Biochemist: The target is a TfoX N-terminal domain-containing protein from Magnetospirillum: MSRKPKGPSSEDQAAAGLAHELFSDLGPIRMRRMFGGAGLYCGELFFAIILDGVLYLKGDGDSADDYRAAGSEAFTWHNPKTGKDVTMNFFTLPEDAVDDADRALDWGRVALAAAMRAGMRNGGR

The starting nanobody, numbered sequentially along its chain, is: QVQLVESGGGLVQAGGSLRLSCAASGFTYPIITAAWYRQAPGKEREWVAAINGAGDSTRYADSVKGRFTISRDNAKNTVYLQMNSLKPEDTAVYYCNVRTYSYSGTRLEYWGQGTQVTVSA

Structure prediction before any mutation:
């Protein structure tokens, strides 16, 4: 039985505020609600998510090693039906960005690059 | 203009040590990741170790963890791989790899030409 999405938690609202602070210099940031959280867009590029108060940046096969080298952790969901973990290409904000606004923007650009590559593979024109 | 030049390879007996260097120059954008890869004859290139641009986060392949140490000297713009307790299966060409992202988000990746490491039994 599906449930209606709940309104944003105070932790989700705090993460959204942080994301606007860190990434507004990339361009206009839009937020769209999703089950369990929110998606973040710069223009039409889906580049980040907020789940359970945690900000994750989009990655892909090209950038996953960059996030891992920076100590980021991939989002992993445990599927109770299969008993297996499903790892998504979304990564926690790297530690070198926490107290360094320019480094945070560098990682935002890494996420945008992954979003651009995803749009190109999906037949964008 | 961008150059990655590896050095420090050679022939060494099992149990020995080598230190590889990768001198990096000509970069316009901040380095996001520096890494070492290796390719043994007849095998695909494999990742060995990586270090972030700040130099404070490192990761290693399981096969080298505890024996190899990646580091960088930002003043010299040089990345190092200290290889200890070398084994014959470490024999490979070792490649330096650097990744940057332009301010518009373009991913730029660079490879050195490689340096041979040969570990004799």
């Amino acid at each position: 039985m599906s449930r209606k999405p709940k309104g944003p938690s105070s932790e989700d609202q705090a993460a959204a505020g942080l994301a606007h602070e860190l990434f507004s210099d990339l361009g206009p940031i839009r937020m769209r609600r999703m089950f369990g959280g929110a998606g973040l867009y710069c223009g039409e590029l889906f580049f980040a998510i907020i789940l359970d108060g945690v900000l994750y940046l989009k990655g892909d096969g090209d950038s996953a090693d960059d996030y891992r080298a920076a100590g980021s952790e991939a989002f992993t969901w445990h599927n109770p039906k299969t008993g297996k973990d499903v790892t998504m290409n979304f990564f926690t904000l790297p530690e070198d960005a926490v107290d360094d606004a320019d480094r945070a923007l560098d990682w935002g650009r890494v996420a945008l690059a992954a979003a651009m590559r995803a749009g190109m593979r999906n037949g964008g024109r | 203009q961008v150059q990655l030049v590896e050095s420090g390879g050679g022939l060494v007996q099992a149990g020995g040590s080598l230190r590889l260097s990768c001198a990096a120059s000509g970069f316009t954008y901040p380095i996001i990741t520096a890494a070492w890869y290796r390719q043994a004859p007849g095998k695909e290139r494999e990742w060995v170790a990586a270090i972030n641009g700040a130099g404070d986060s490192t990761r290693y392949a399981d096969s080298v963890k505890g024996r190899f140490t990646i580091s960088r000297d930002n003043a010299k713009n040089t990345v190092y791989l200290q290889m200890n307790s070398l084994k014959p299966e470490d024999t490979a060409v070792y490649y330096c790899n650097v990744r940057t992202y332009s301010y518009s988000g373009t991913r730029l990746e660079y490879w050195g030409q490689g340096t041979q490491v040969t570990v004799s039994a």

Structural biologist: Every structure and binding effect here is inferred by computation, not observed.

Biochemist: Would you expect Ser102 to Val, in the binder's CDR3, to help it engage the target?

Structural biologist: No, it is predicted to hinder engagement. Valine replaces a hydroxyl with a greasy branch, but neither version docks convincingly, so contacts cannot explain the decline.

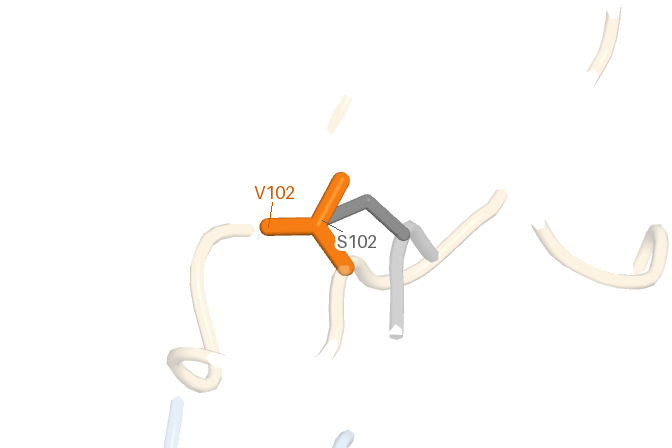
Ser102 to Val, with no target residue near enough to draw; close-ups show old side chains gray, new ones orange and target residues blue. Dashes in these pictures mark polar contacts in a single prediction; the discussion ignores those that don't recur across predictions.

Biochemist: Is Tyr101 to Trp, also in CDR3, predicted to improve binding, or is it a liability?

Structural biologist: It's a predicted liability. The ring system grows, but the binder's placement stays uncertain, leaving the cause unclear.

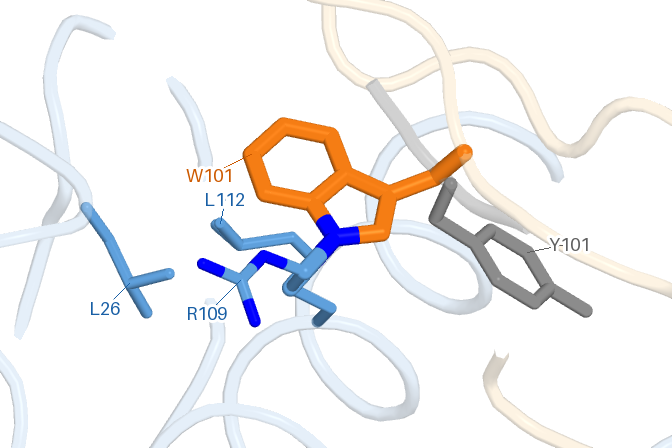
Tyr101 to Trp near target Leu26, Arg109 and Leu112, with the old binder overlaid on the new pose.

Biochemist: Do Tyr101 to Pro, Ser104 to Gly and Arg107 to Tyr together give better predicted affinity than the running best?

Structural biologist: No, poorer predicted affinity. These alter CDR3's flexibility and remove a charge, but without a dependable complex I can't blame any one of them.

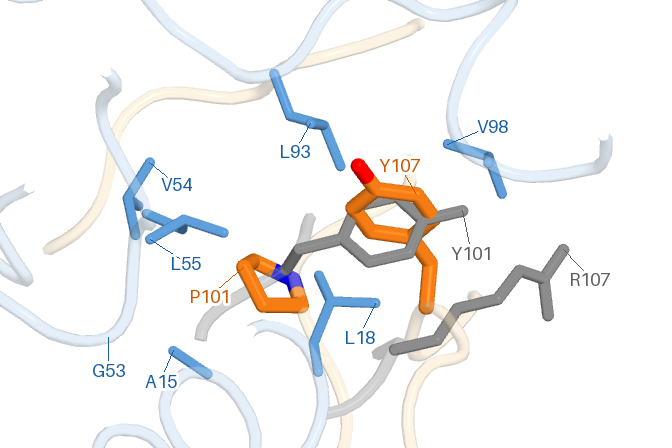
Tyr101 to Pro and Arg107 to Tyr near target Leu18, Val54 and Leu93, with the old binder overlaid on the new pose.

Biochemist: I'm tempted to drop the mutant combining Ile32 to Val, Arg59 to His and Gly105 to Gln. Would I miss a better binder?

Structural biologist: No, drop it; modelled binding declines. All three CDRs change, and there are no trustworthy contacts to compare.

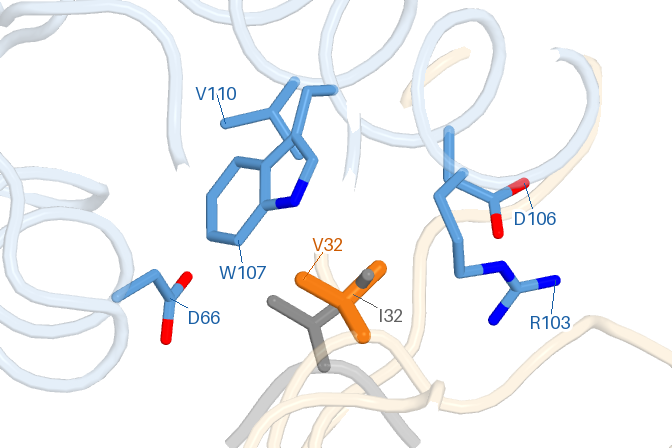
Ile32 to Val, with target Asp66, Arg103, Asp106, Trp107 and Val110.

Biochemist: Would one expect weaker binding from Ala50 to Ser and Ser57 to Leu in CDR2, plus Arg99 to Ala in CDR3?

Structural biologist: Yes, weaker binding is predicted. CDR2 gains bulk and CDR3 loses a positive charge, but the docking remains too doubtful to say which matters.

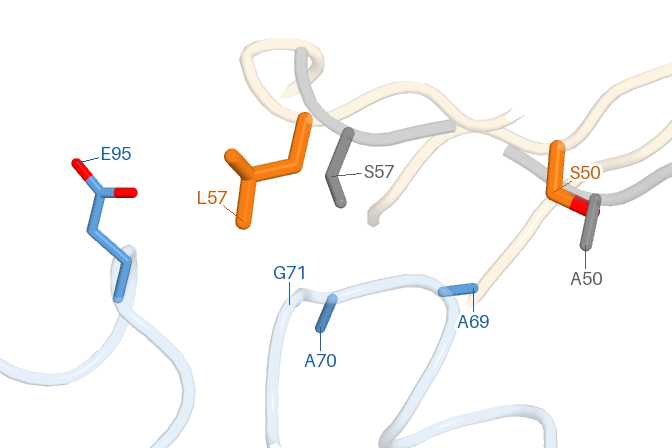
Ser57 to Leu and Ala50 to Ser, with target Ala69, Ala70, Gly71 and Glu95.

Biochemist: Should Ser57 to Asp, Tyr101 to Leu and Ser104 to Tyr help engagement?

Structural biologist: No, the prediction is that they hinder it. Adding an acid to CDR2 and relocating an aromatic ring within CDR3 yields no credible interface to interpret.

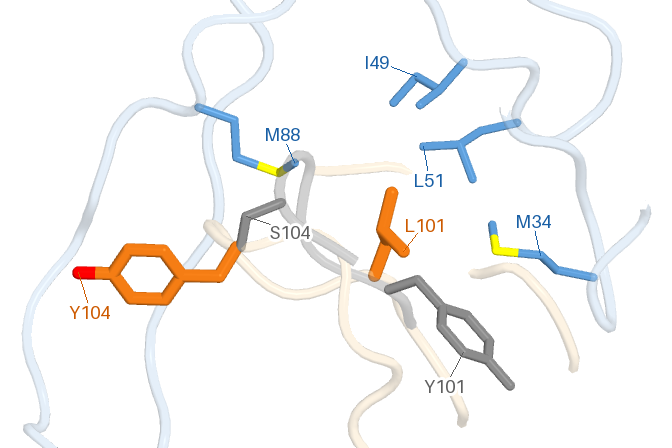
Tyr101 to Leu and Ser104 to Tyr near target Met34, Ile49, Leu51 and Met88, with the old binder overlaid on the new pose.

Biochemist: Is the combination of Ser57 to Trp, Tyr101 to His and Tyr103 to Gln an improvement or a liability?

Structural biologist: A liability, by computation, again without a settled placement. Every mutant replacing the binder's Tyr101 has fared worse, which hints that tyrosine suits it, though most carried other mutations.

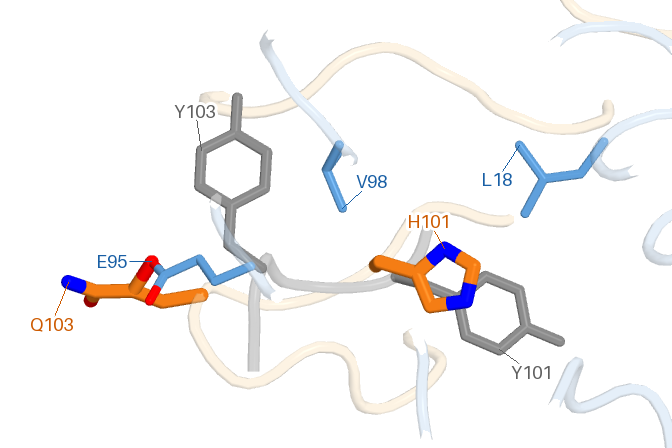
Tyr101 to His and Tyr103 to Gln near target Leu18, Glu95 and Val98, with the old binder overlaid on the new pose.

Biochemist: Does Tyr103 to Trp alone give better modelled affinity than the running best?

Structural biologist: No, computed affinity is poorer. This CDR3 position stays aromatic, and the uncertain docking offers no explanation.

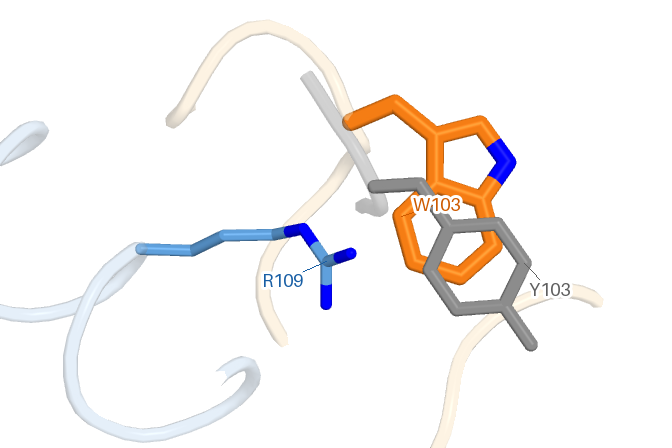
Tyr103 to Trp, with target Arg109.

Biochemist: Would dropping the mutant with Thr33 to Arg, Ile51 to Arg and Arg107 to Tyr mean missing a better binder?

Structural biologist: No, predicted binding declines. Arginines enter CDR1 and CDR2 while one leaves CDR3, with no reliable contacts to show why that hurts. The starting design remains the running best.

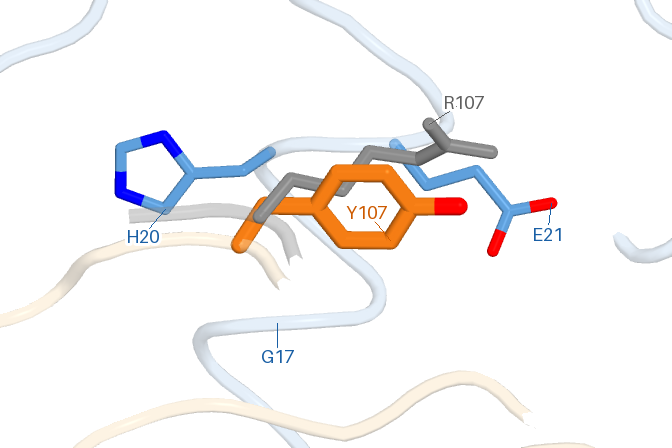
Arg107 to Tyr near target Gly17, His20 and Glu21, with the old binder overlaid on the new pose.

Biochemist: Is the Ser57 to Pro mutant expected to bind less well than the running best?

Structural biologist: No, far better binding is predicted. The binder goes from having no clear placement to docking convincingly, with Pro57 resting against Ala70 in a target helix. Proline restricts the backbone and offers a compact nonpolar ring, so it may steady CDR2 while fitting that small side chain. Leucine, aspartate and tryptophan lack that constraint, though they came with other mutations. This becomes the running best.

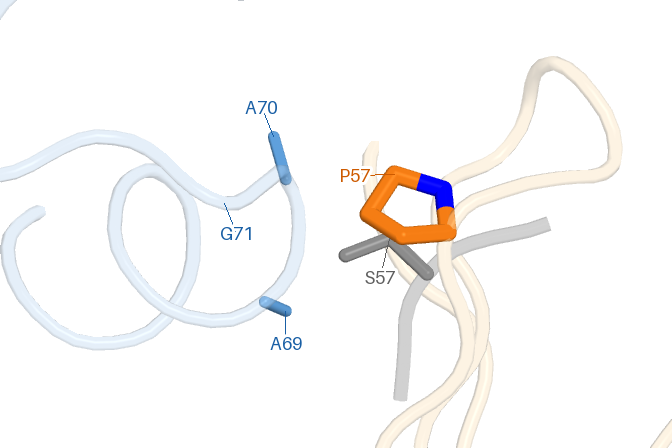
Ser57 to Pro, with target Ala69, Ala70 and Gly71.

Biochemist: On that background, would you expect Tyr103 to Arg to help engagement?

Structural biologist: No, it is predicted to hinder it severely. The binder's Tyr103 lies against target Arg109; with arginine there, the whole placement becomes unreliable. Repulsion between the two positive charges is a plausible cause.

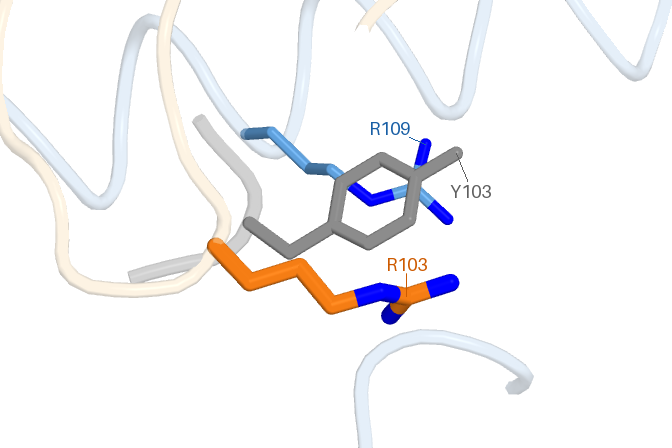
Tyr103 to Arg, with target Arg109.

Biochemist: Is Gly105 to Phe, in CDR3, expected to improve binding, or is it a liability?

Structural biologist: It improves modelled binding. Glycine only grazes target Ala113, Met116 and Arg117, whereas phenylalanine settles against Arg109, Leu112, Ala113 and Met116. The ring probably covers a largely nonpolar helix face that glycine left exposed. The binder's Tyr101 also gains contact with target Arg109. Phe105 joins Pro57 in the running best.

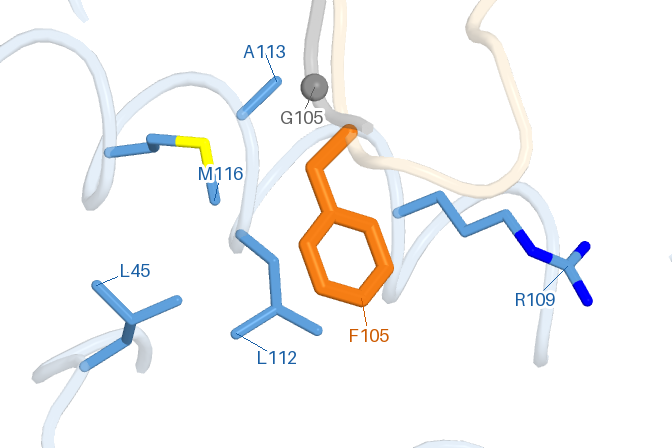
Gly105 to Phe, with target Leu45, Arg109, Leu112, Ala113 and Met116.

Biochemist: Do Ala54 to Thr and Asp56 to Ser in CDR2, with Leu108 to Tyr in CDR3, give better computed affinity?

Structural biologist: Yes, better predicted affinity. Ala54 simply leans on target Asp96; threonine hydrogen-bonds to it and also contacts target Arg103. Binder positions 56 and 108 make no lasting target contact before or after, and binder Arg59 loses a hydrogen bond to the backbone of target Arg68. Threonine's hydroxyl is an appealing explanation, but the gain belongs to the trio, and all three carry forward.

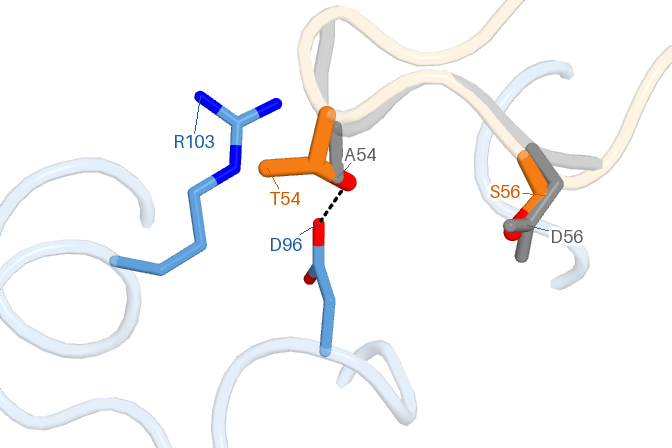
Ala54 to Thr and Asp56 to Ser, with target Asp96 and Arg103.

Biochemist: If I drop Thr54 to Gly from the panel, do I miss a better binder?

Structural biologist: No, drop it; computed binding declines. Glycine loses the hydrogen bond and only brushes target Asp96 and Arg103. Binder Ile32 also loses its backbone hydrogen bond to target Arg103, and binder Tyr101 its packing against target Asp66. Threonine thus seems to support the wider interface, so it stays.

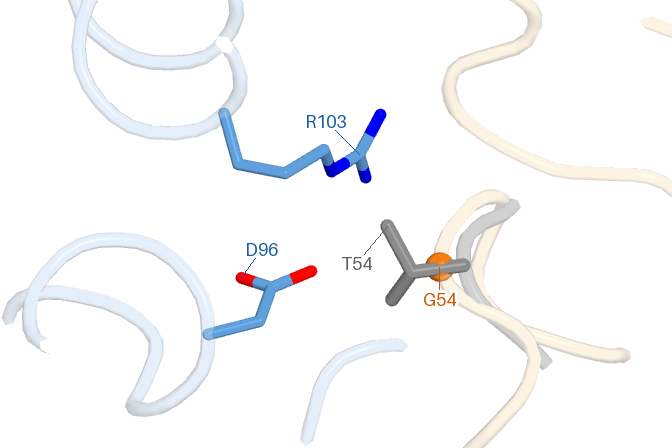
Thr54 to Gly, with target Asp96 and Arg103.

Biochemist: Is weaker binding predicted for Tyr103 to Asp?

Structural biologist: No, comparable binding is expected. The ring's contact with target Arg109 gives way to a salt bridge, which perhaps just repays the lost packing and the cost of stripping water from the charges. The running best keeps tyrosine.

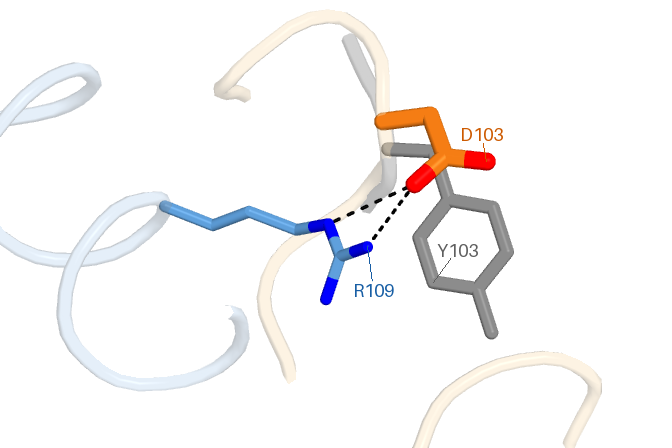
Tyr103 to Asp, with target Arg109.

Biochemist: Would you expect Pro57 to Asp, Arg99 to Glu and Ser104 to Phe to help engagement?

Structural biologist: No, they are predicted to hinder it greatly, and the binder no longer docks convincingly. In the running best, Pro57 meets target Ala70, Arg99 forms a salt bridge with target Asp66, and Ser104 just skims target Met116. Losing the proline or setting an acid opposite Asp66 could each do harm, but the three effects cannot be separated.

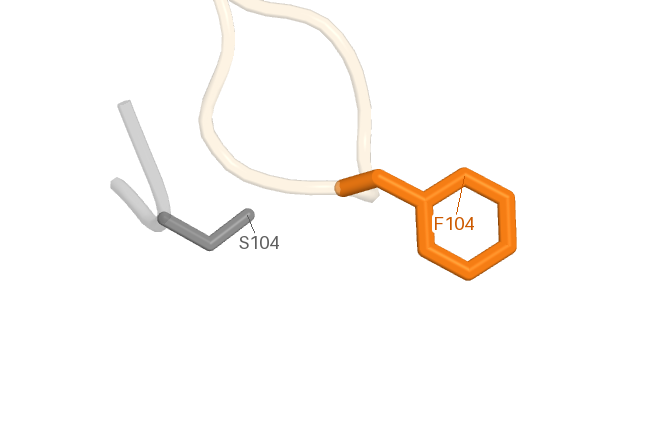
Ser104 to Phe, with the mutant overlaid on the earlier design's pose and no target residue near enough to draw.

Biochemist: Which design is best overall?

Structural biologist: The one carrying Ala54 to Thr, Asp56 to Ser, Ser57 to Pro, Gly105 to Phe and Leu108 to Tyr. It is predicted to bind far better than the start, through a confidently modelled interface: QVQLVESGGGLVQAGGSLRLSCAASGFTYPIITAAWYRQAPGKEREWVAAINGTGSPTRYADSVKGRFTISRDNAKNTVYLQMNSLKPEDTAVYYCNVRTYSYSFTRYEYWGQGTQVTVSA

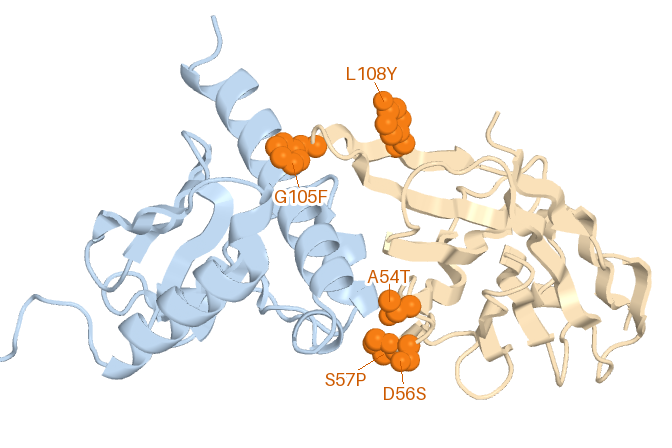
The whole final complex, with the target pale blue, the binder pale orange and side chains that differ from the start as orange spheres.

Biochemist: What does this target want from a binder?

Structural biologist: The predictions favor nonpolar contact with its helices, supported by polar anchors. That means proline at binder position 57 against target Ala70, and phenylalanine at 105 over target Leu112, Ala113 and Met116. In CDR1, Ile32 nestles against target Trp107 and Val110, while the backbones of Ile31 and Ile32 hydrogen-bond to target Arg103.

Target Asp66 draws hydrogen bonds from binder Thr33 and Tyr101, and salt bridges from binder Arg99 and Arg107. Target Asp96 takes hydrogen bonds from binder Asn52 and Thr54, so small polar side chains suit that spot. Many of these roles rest on modelled contacts rather than isolated mutations.

At binder position 103, facing target Arg109, tyrosine and aspartate serve about equally. The predictions argue against arginine there, against glycine at 54 and, more tentatively, against replacing Pro57 or putting an acid opposite target Asp66.